Designing a minibinder for a Bet v I/Major latex protein domain

The starting design is a 65-residue helical minibinder set against a Bet v I/Major latex protein domain-containing protein from Poales. All structures and effects described here come from computer prediction, with no binding measured.

Target: MASKVELVVEVKSPADKLWTGMRESTELFPKIFPEQYKSIETVEGDGKSAGTVRLIKYTEGVPMVTFAKEKVEVADDEKKLVSYSVVDGELVSFYKNFRVTVQVTDKGSADGVGAVVNWTMDFDKASDEVPEPDVIKETAAKTFHDLDDYLLKN

Starting design: SREEFRRLVRSIVESFRRNASSPPEAEFYEELGEEAFRLYEDGGMSAKEALRFLLRKIREFRRRQ

Folding the sequences together gives this model.
């Protein structure tokens, strides 16, 4: 059964700055979020374009998962859109047809909002006992808010 | 179902075995999966409880690495 979870995050940072932070996450996130990311390594591809596979090792600060290998399926810098699937880790066992898509939309600082992040997760639960994806959505929301906070100070 | 749960446990174990850094680590994951399934099948645990057991033990082991 196909399912979808959606998240909309309003951020104060300009869209270009937020997008850059996301696209530089391989180097950036373990340094600025060491309580969540133990390491991120590019294990295939150039690190950013479609076909890139990254090995992400999480800390105890991230429930549910200890590692993931993520494959970039789409990367479009003009649209500020990236989509990835998982090819290894707990998420592959929990969910079939897993796909996350993230798009950043510029809002030009209207009402104090510099950009909007649209995050969607498409999935099928492998069985009824697997964890609900609420933790994944909450982790994504926290990551975007924390990145925004970091970028406003730096 | 029982068969769906068996497939889930096997999938998890294979993922961790594939990424294990040593043969003893890979064997630990294999044995842990077998134990989780026995707890479900013979031990009266629900599938959800047995899954939580498996994931907790994996996380504890990796923490000590």
């Amino acid at each position: 059964m196909a399912s979808k979870v959606e998240l909309v995050v309003e951020v104060k940072s300009p869209a270009d700055k937020l997008w850059t932070g996301m696209r530089e996450s391989t180097e950036l996130f373990p340094k600025i979020f060491p309580e969540q990311y133990k390491s991120i390594e590019t294990v295939e591809g150039d690190g950013k374009s479609a076909g890139t596979v990254r090995l992400i090792k999480y800390t105890e600060g991230v429930p549910m998962v200890t590692f993931a290998k993520e494959k970039v399926e789409v990367a479009d810098d003009e649209k500020k859109l990236v989509s990835y699937s998982v090819v290894d880790g707990e998420l592959v066992s929990f969910y079939k047809n897993f796909r996350v898509t993230v798009q950043v939309t510029d809002k030009g600082s209207a009402d104090g909002v510099g950009a909007v992040v649209n995050w969607t997760m498409d999935f099928d639960k492998a069985s009824d006992e697997v964890p609900e994806p609420d933790v994944i959505k909450e982790t994504a929301a926290k990551t975007f808010h924390d990145l925004d906070d970091y970028l406003l100070k730096n | 179902s029982r068969e769906e749960f068996r497939r889930l446990v096997r999938s998890i174990v294979e993922s961790f075995r594939r990424n294990a850094s040593s043969p003893p680590e890979a064997e630990f994951y294999e044995e842990l999966g077998e134990e989780a399934f026995r707890l479900y099948e013979d031990g009266g645990m629900s599938a959800k409880e047995a899954l939580r057991f498996l994931l907790r033990k994996i996380r504890e082991f990796r923490r000590r690495q």

The binder docks through its first and third helices. The first lies along target Phe67, Asp88, Glu90 and Ser93, while the third reaches target Phe94 and loop residues Glu60, Thr66 and Glu129. Every mutation is in the binder, and each variant is built on and compared with the best design so far.

Phe16, in the first helix, packs against target Phe67 and Glu90. Does Phe16Tyr enhance affinity, reduce it or leave it alone? It is predicted to enhance it, and is carried forward. The ring keeps both contacts and gains a hydrogen bond to Glu90, probably through the added hydroxyl.

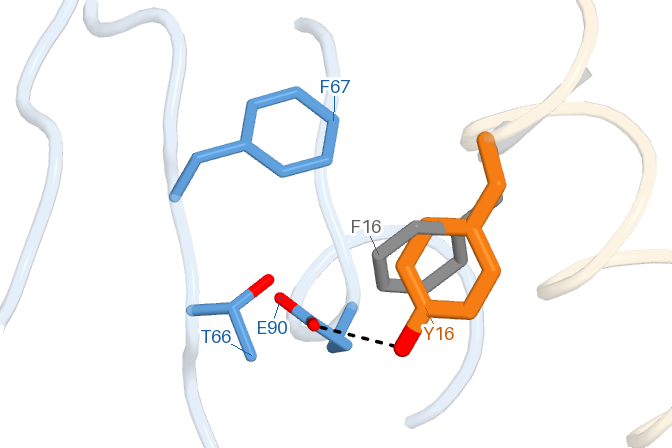
Phe16Tyr beside target Phe67 and Glu90, with the old side chain gray, the new one orange and target residues blue. Throughout, dashed lines are the polar contacts of just the one model drawn; a bond that most other predictions lack is treated as absent in the text.

Ser15 hydrogen-bonds to target Asp88 and the Gly89 backbone, and Leu51, in the third helix, rests on target Met64 and Phe94. If only improvements are worth keeping, does Ser15Leu/Leu51Phe qualify? It doesn't; predicted binding falls, and no reliable pose emerges. Both side chains grow, so either might crowd the interface.

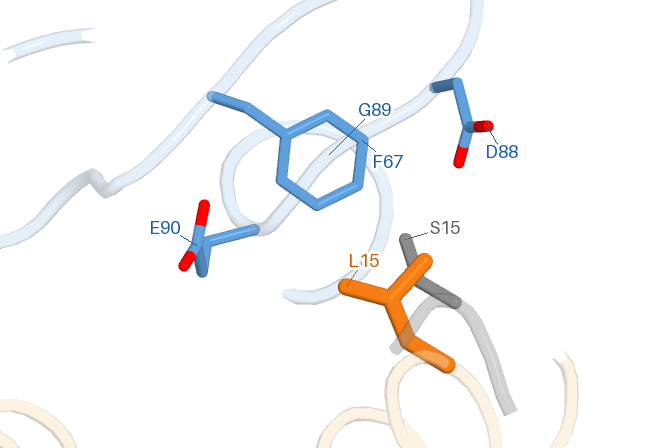
Ser15Leu near target Asp88, Gly89 and Glu90.

Ile12 lies against target Ser93 and hydrogen-bonds to it through the backbone. Could you tell me whether Ile12Ser improves affinity? No, predicted affinity drops sharply, leaving the binder's placement uncertain. Serine could make the same backbone bond, so the missing hydrophobic bulk is the likelier cause.

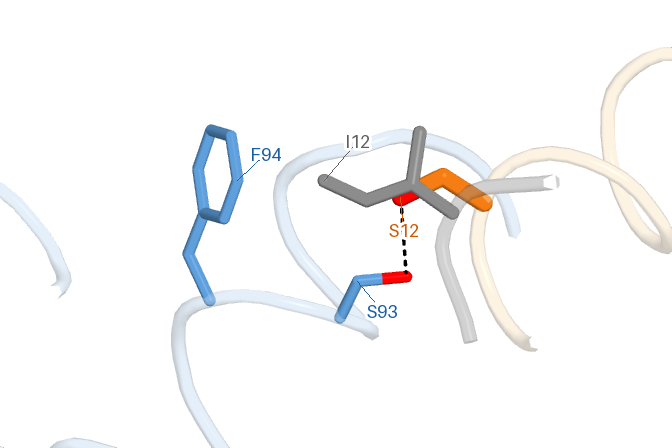
Ile12Ser with target Ser93 and Phe94.

Leu8 touches target Ser93, Phe94, Glu129 and Val130. Leu51 and Leu55 share target Met64, and Arg62 hydrogen-bonds to target Thr66. Does Leu8Ala/Leu51Gln/Leu55Val/Arg62Phe disrupt association? Yes, severely in the prediction, which finds no dependable docking. Shrinking two leucines and making a third polar plausibly strips away hydrophobic packing, though no single mutation can be blamed.

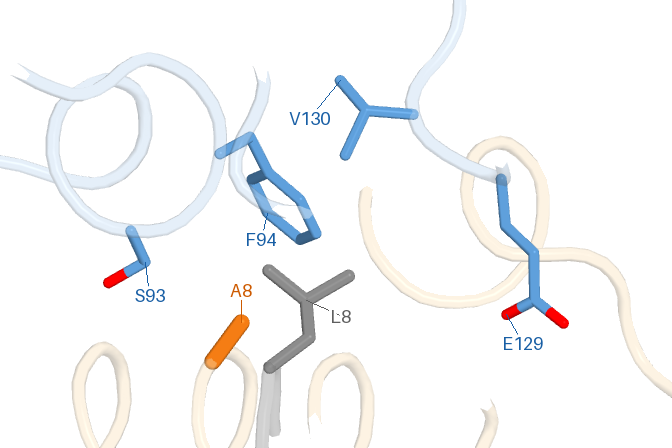
Leu8Ala among target Ser93, Phe94, Glu129 and Val130.

Arg59 hydrogen-bonds to the backbone of target Val62 and Val65, and Arg63 forms a salt bridge with target Glu60. Would Arg59Lys/Arg63Leu lose grip? Yes, its predicted grip loosens greatly, with no settled pose. Lysine may not reproduce arginine's spread of hydrogen bonds, and leucine cannot form the salt bridge; either loss could matter.

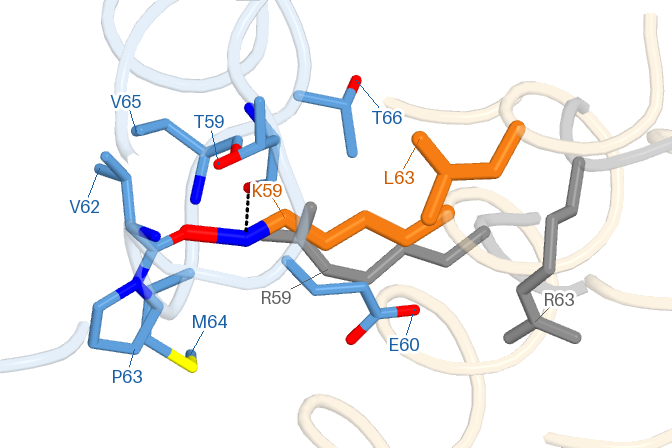
Arg59Lys/Arg63Leu beside target Glu60, Val62 and Val65.

Ser15 still bonds to target Asp88 and Gly89. Is Ser15Tyr alone predicted to strengthen or weaken binding? To weaken it greatly, without a trustworthy pose. Tyrosine also has a hydroxyl, but its ring is probably too large for a spot so close to the target backbone.

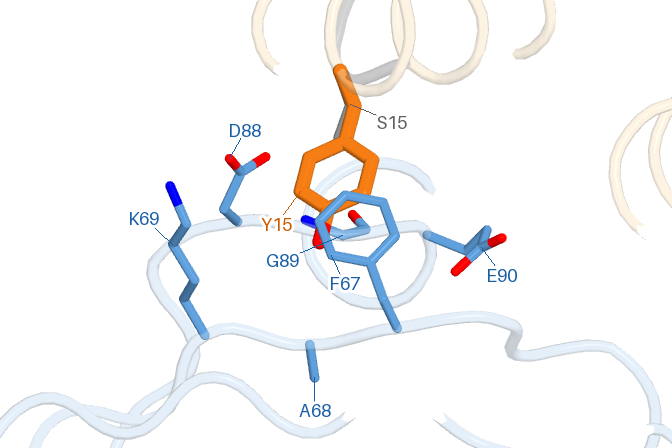
Ser15Tyr laid onto the earlier pose, near target Phe67, Asp88 and Gly89.

Tyr16 contacts target Phe67 and Glu90, while Leu55 contacts target Met64 and Glu90. How would you classify Tyr16Arg/Leu55Asn? As strongly affinity-reducing in the prediction, with no convincing placement. Arginine might pair with Glu90, but losing an aromatic ring and a leucine together probably costs too much packing.

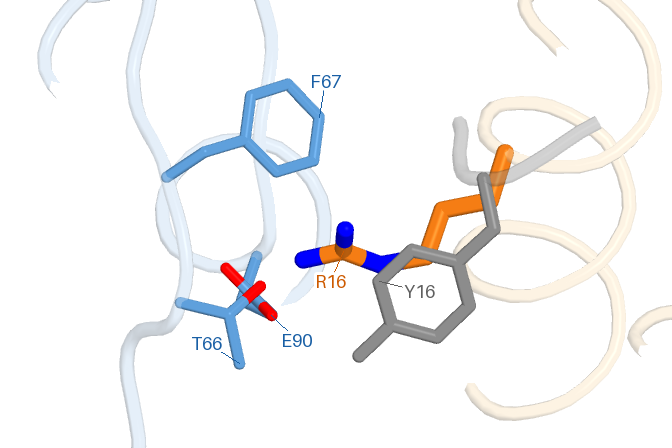
Tyr16Arg laid onto the earlier pose, near target Thr66, Phe67 and Glu90.

Arg63 makes its salt bridge with target Glu60. On a budget that covers only gains, does Arg63Lys qualify? It doesn't; predicted binding is about flat, so arginine stays. Lysine keeps the bridge, suggesting that either positive side chain serves here.

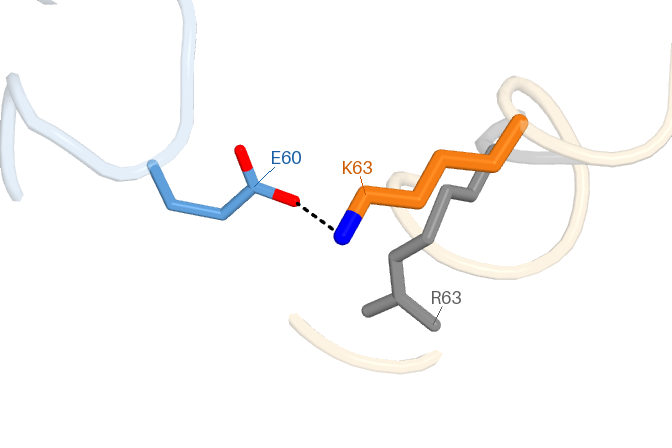
Arg63Lys with target Glu60.

Leu55 sits against target Met64 and Glu90. May I ask whether Leu55Tyr improves affinity? Yes, predicted affinity improves, and this becomes the best design so far. Tyrosine contacts target Pro63, Met64 and Thr66 and hydrogen-bonds to the target's Val62 backbone, while binder Arg59 gives up its own bond there. The longer side chain seems to engage more of this loop.

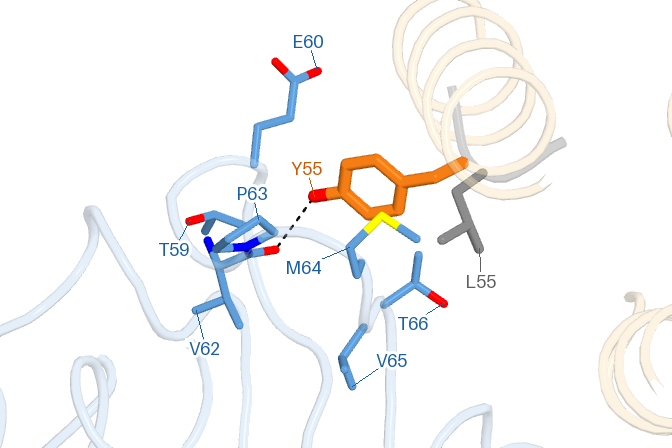
Leu55Tyr beside target Val62, Pro63, Met64 and Thr66.

Ser11 hydrogen-bonds to target Ser93, Ser15 to target Asp88 and Gly89, and Asn19 to target Lys69 and Asp88. Arg59 bonds to the backbone of target Tyr58, Thr59 and Val65. Does Ser11Asn/Ser15Ala/Asn19Gly/Arg59Val disrupt association? Yes, the predicted disruption is large. The binder shifts: Ala15 meets target Glu90, Val59 meets target Pro63, and Gly19 makes little contact. Tyr16 gains a bond to the target's Met64 backbone, apparently too little to offset the many hydrogen bonds lost.

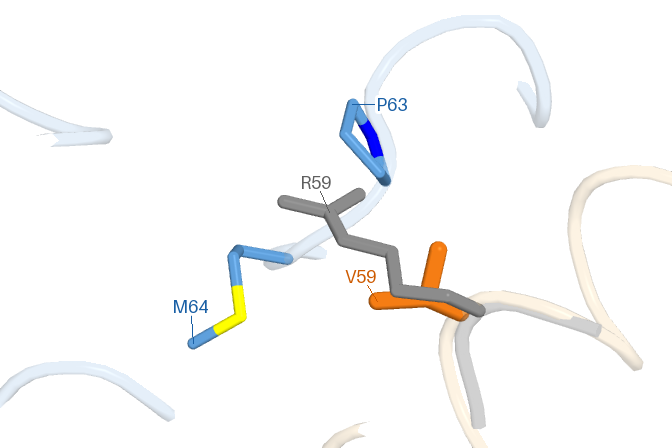
Arg59Val near target Pro63 and Met64, with the old binder laid onto the new pose.

Tyr16 bonds to target Glu90, Asn19 to target Lys69 and Asp88, and Arg59 to the target backbone, while Ile58 only grazes target Thr66. Would Tyr16Phe/Asn19Leu/Ile58Gly/Arg59Glu loosen the grip? Yes, greatly in the prediction, and no clear pose remains. Three positions lose their hydrogen-bond donors, glutamate may repel target Glu60, and glycine may weaken the helix, but these effects cannot be separated.

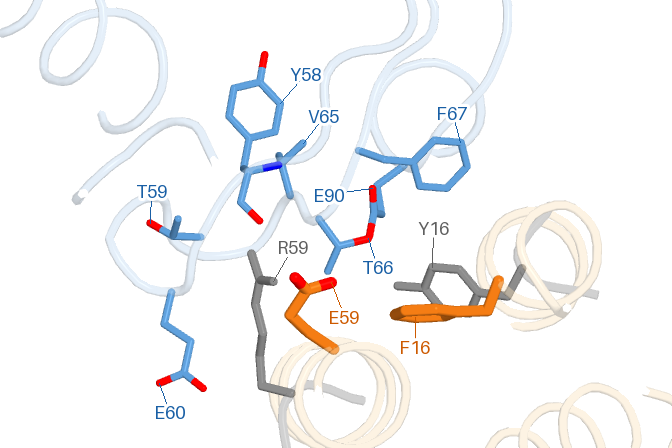
Arg59Glu and Tyr16Phe laid onto the earlier pose, near target Glu60, Thr66 and Glu90.

Ala47, in the third helix, touches target Glu129, and Arg62 hydrogen-bonds to target Thr66. Is Ala47Gly/Arg62Lys predicted to strengthen or weaken binding? To strengthen it, so both mutations are kept. Gly47 and neighboring Lys48 make backbone hydrogen bonds to Glu129, and Lys48 also bonds to the target's Asp128 backbone, while Lys62 hardly reaches Thr66. Removing the methyl group may let the helix approach the Glu129 loop, though neither mutation is tried alone.

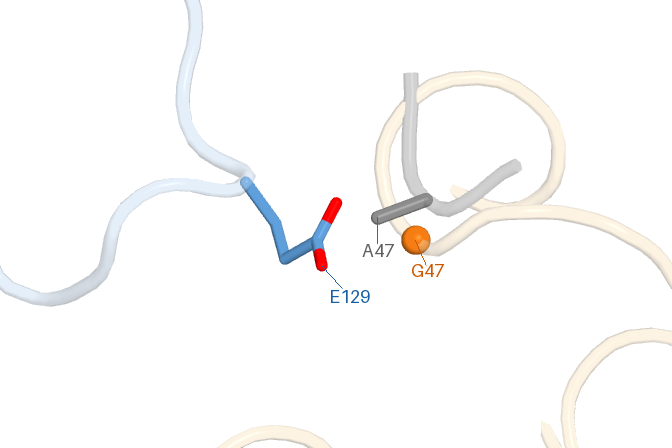
Ala47Gly with target Glu129.

Leu51 now only brushes target Met64, Phe94, Glu129 and Val130, and Arg52 scarcely meets Met64. Which category fits Leu51Phe/Arg52Leu? Affinity-reducing, by a wide predicted margin. Phe51 does pack against Met64 and Phe94, and Leu52 stays marginal, but binder Lys48 loses its bonds to target Asp128 and Glu129. The larger ring may push the helix away from that loop.

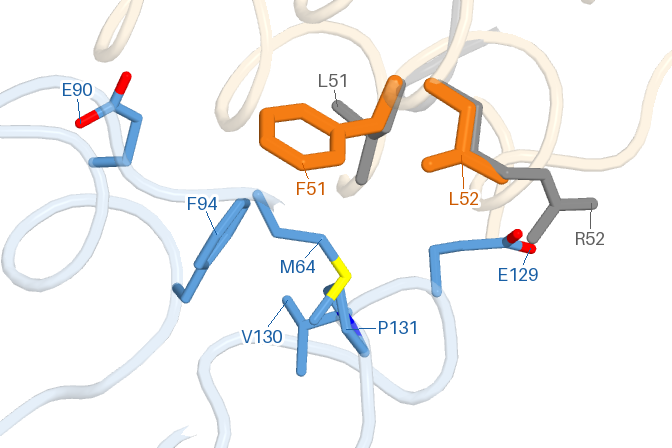
Leu51Phe/Arg52Leu near target Met64, Phe94 and Glu129.

Ser15 and Asn19 both bond to target Asp88, while Tyr55 and Arg59 hold the backbone of the target loop around Val62. If only better binding earns a place, does Ser15Ala/Asn19Gly/Tyr55Leu/Arg59Asn qualify? It qualifies; predicted binding rises, and all four mutations are adopted.

The binder shifts, setting Ala15 against target Glu90 and Leu55 against target Met64 and Phe94. Gly19 makes a backbone hydrogen bond to target Thr66, and both Asn59 and Tyr16 bond to the Met64 backbone. Ser15Ala and Asn19Gly also appeared in the much poorer variant containing Arg59Val, so their value seems to depend on context. Asparagine offers a side-chain hydrogen bond that valine cannot, but the variants differ elsewhere too.

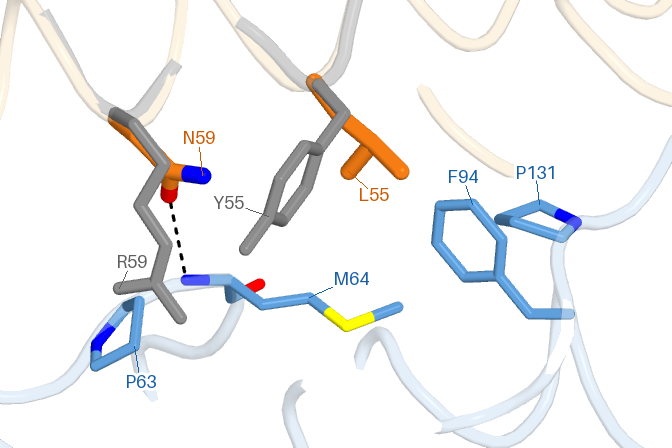
Tyr55Leu and Arg59Asn near target Pro63, Met64 and Phe94, with the old binder laid onto the new pose.

The restored Leu55 lies against target Met64 and Phe94. Could you say whether Leu55Gln improves affinity? No, predicted affinity falls steeply. Glutamine reaches the same two residues, but a polar amide is probably a poor match for their hydrophobic surfaces.

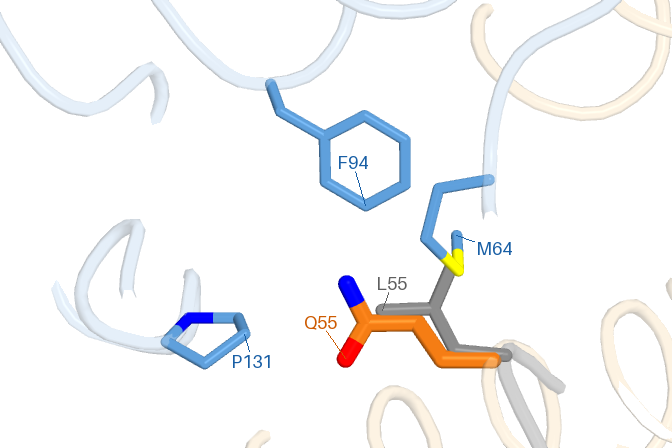
Leu55Gln with target Met64, Phe94 and Pro131.

With Leu55 still on target Met64 and Phe94, does Leu55Met disrupt association? Yes, predicted association weakens, though less than with glutamine. Methionine keeps both contacts, but binder Gly19 loses its bond to target Thr66, Asn59 its contact with target Pro63, and Lys62 its bond to target Thr59. Leucine's branched shape may seat the binder better in this pose.

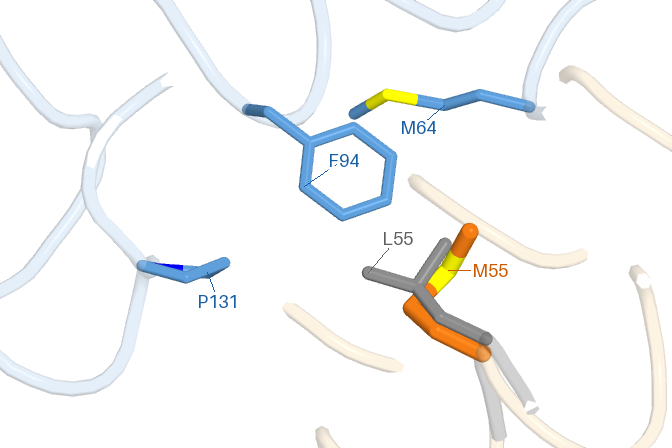
Leu55Met with target Met64, Phe94 and Pro131.

Leu8 now just skims target Ser93 and Val130 and the nearby loop, whereas Tyr16 contacts target Met64, Glu90 and Phe94. Would Leu8Asn/Tyr16Asp lose grip? Yes, its predicted grip is far looser, with no reliable docking. Aspartate removes the ring and brings negative charge near Glu90, a plausible cause, although Leu8Asn may contribute.

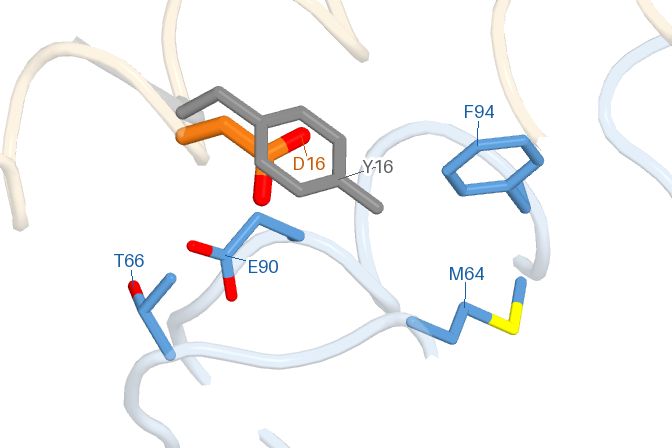
Tyr16Asp laid onto the earlier pose, near target Met64, Glu90 and Phe94.

Asn59 touches target Pro63 and hydrogen-bonds to the target's Met64 backbone. Is Asn59Trp predicted to strengthen or weaken binding? To weaken it greatly. Tryptophan keeps the Pro63 contact but loses the bond, and binder Leu55 comes off Met64. The bulky ring probably cannot meet the loop backbone as a compact amide does.

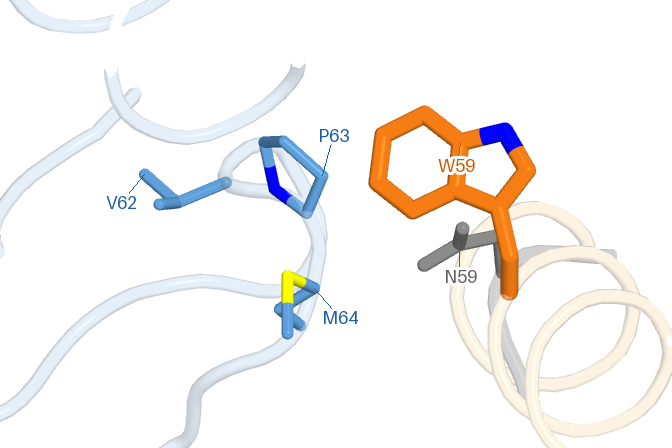
Asn59Trp beside target Val62, Pro63 and Met64.

Phe5 rests on target Glu129 and Ala15 on target Glu90. Is Phe5Trp/Ala15Leu enhancing, reducing or neutral for affinity? Strongly reducing in the prediction, with the pose left unresolved. This fits the earlier trouble with large residues at position 15, though the tryptophan could also interfere.

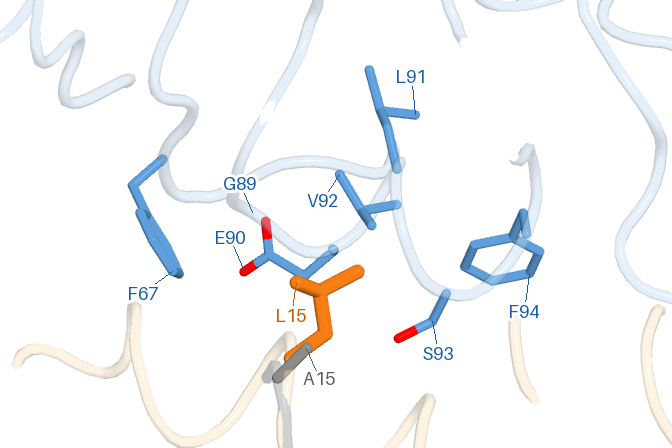
Ala15Leu laid onto the earlier pose, near target Phe67, Gly89 and Glu90.

The best design overall carries Ser15Ala/Phe16Tyr/Asn19Gly/Ala47Gly/Arg59Asn/Arg62Lys. It is predicted to bind far better than the starting design, with a confidently modelled interface.

Final design: SREEFRRLVRSIVEAYRRGASSPPEAEFYEELGEEAFRLYEDGGMSGKEALRFLLRKINEFKRRQ

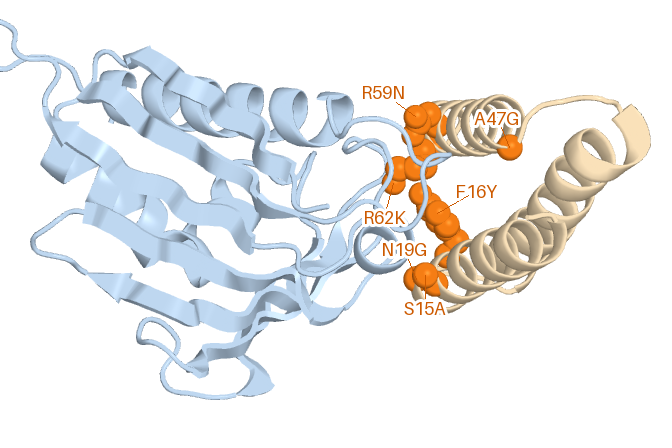
The whole final complex, with the target pale blue, the binder pale orange and side chains that differ from the start as orange spheres.

For this target, the predictions favor hydrophobic packing on its Met64 and Phe94, surrounded by hydrogen bonds to its loop backbone. On the binder, that means isoleucine at 12, tyrosine at 16 to combine packing with a hydrogen bond, and leucine at 55 in the final pose, although tyrosine does better there in the earlier one. Position 59 appears to need a well-placed donor for the loop backbone: arginine in the earlier pose, asparagine in the final one.

The favored design also has small residues at binder positions 15, 19 and 47, with the glycines adopted only in combinations. At its edges, binder Ser11 bonds to target Ser93, Arg18 pairs with target Asp88, Leu51 rests on target Glu129 and Val130, and Lys62 bonds to the backbone of target Thr59, Val62 and Val65. The predictions argue against bulk at binder position 15, serine at 12, glutamine at 55 and tryptophan at 59. Less certainly, since these come only with other mutations, they disfavor phenylalanine at 51 and charged residues at 16.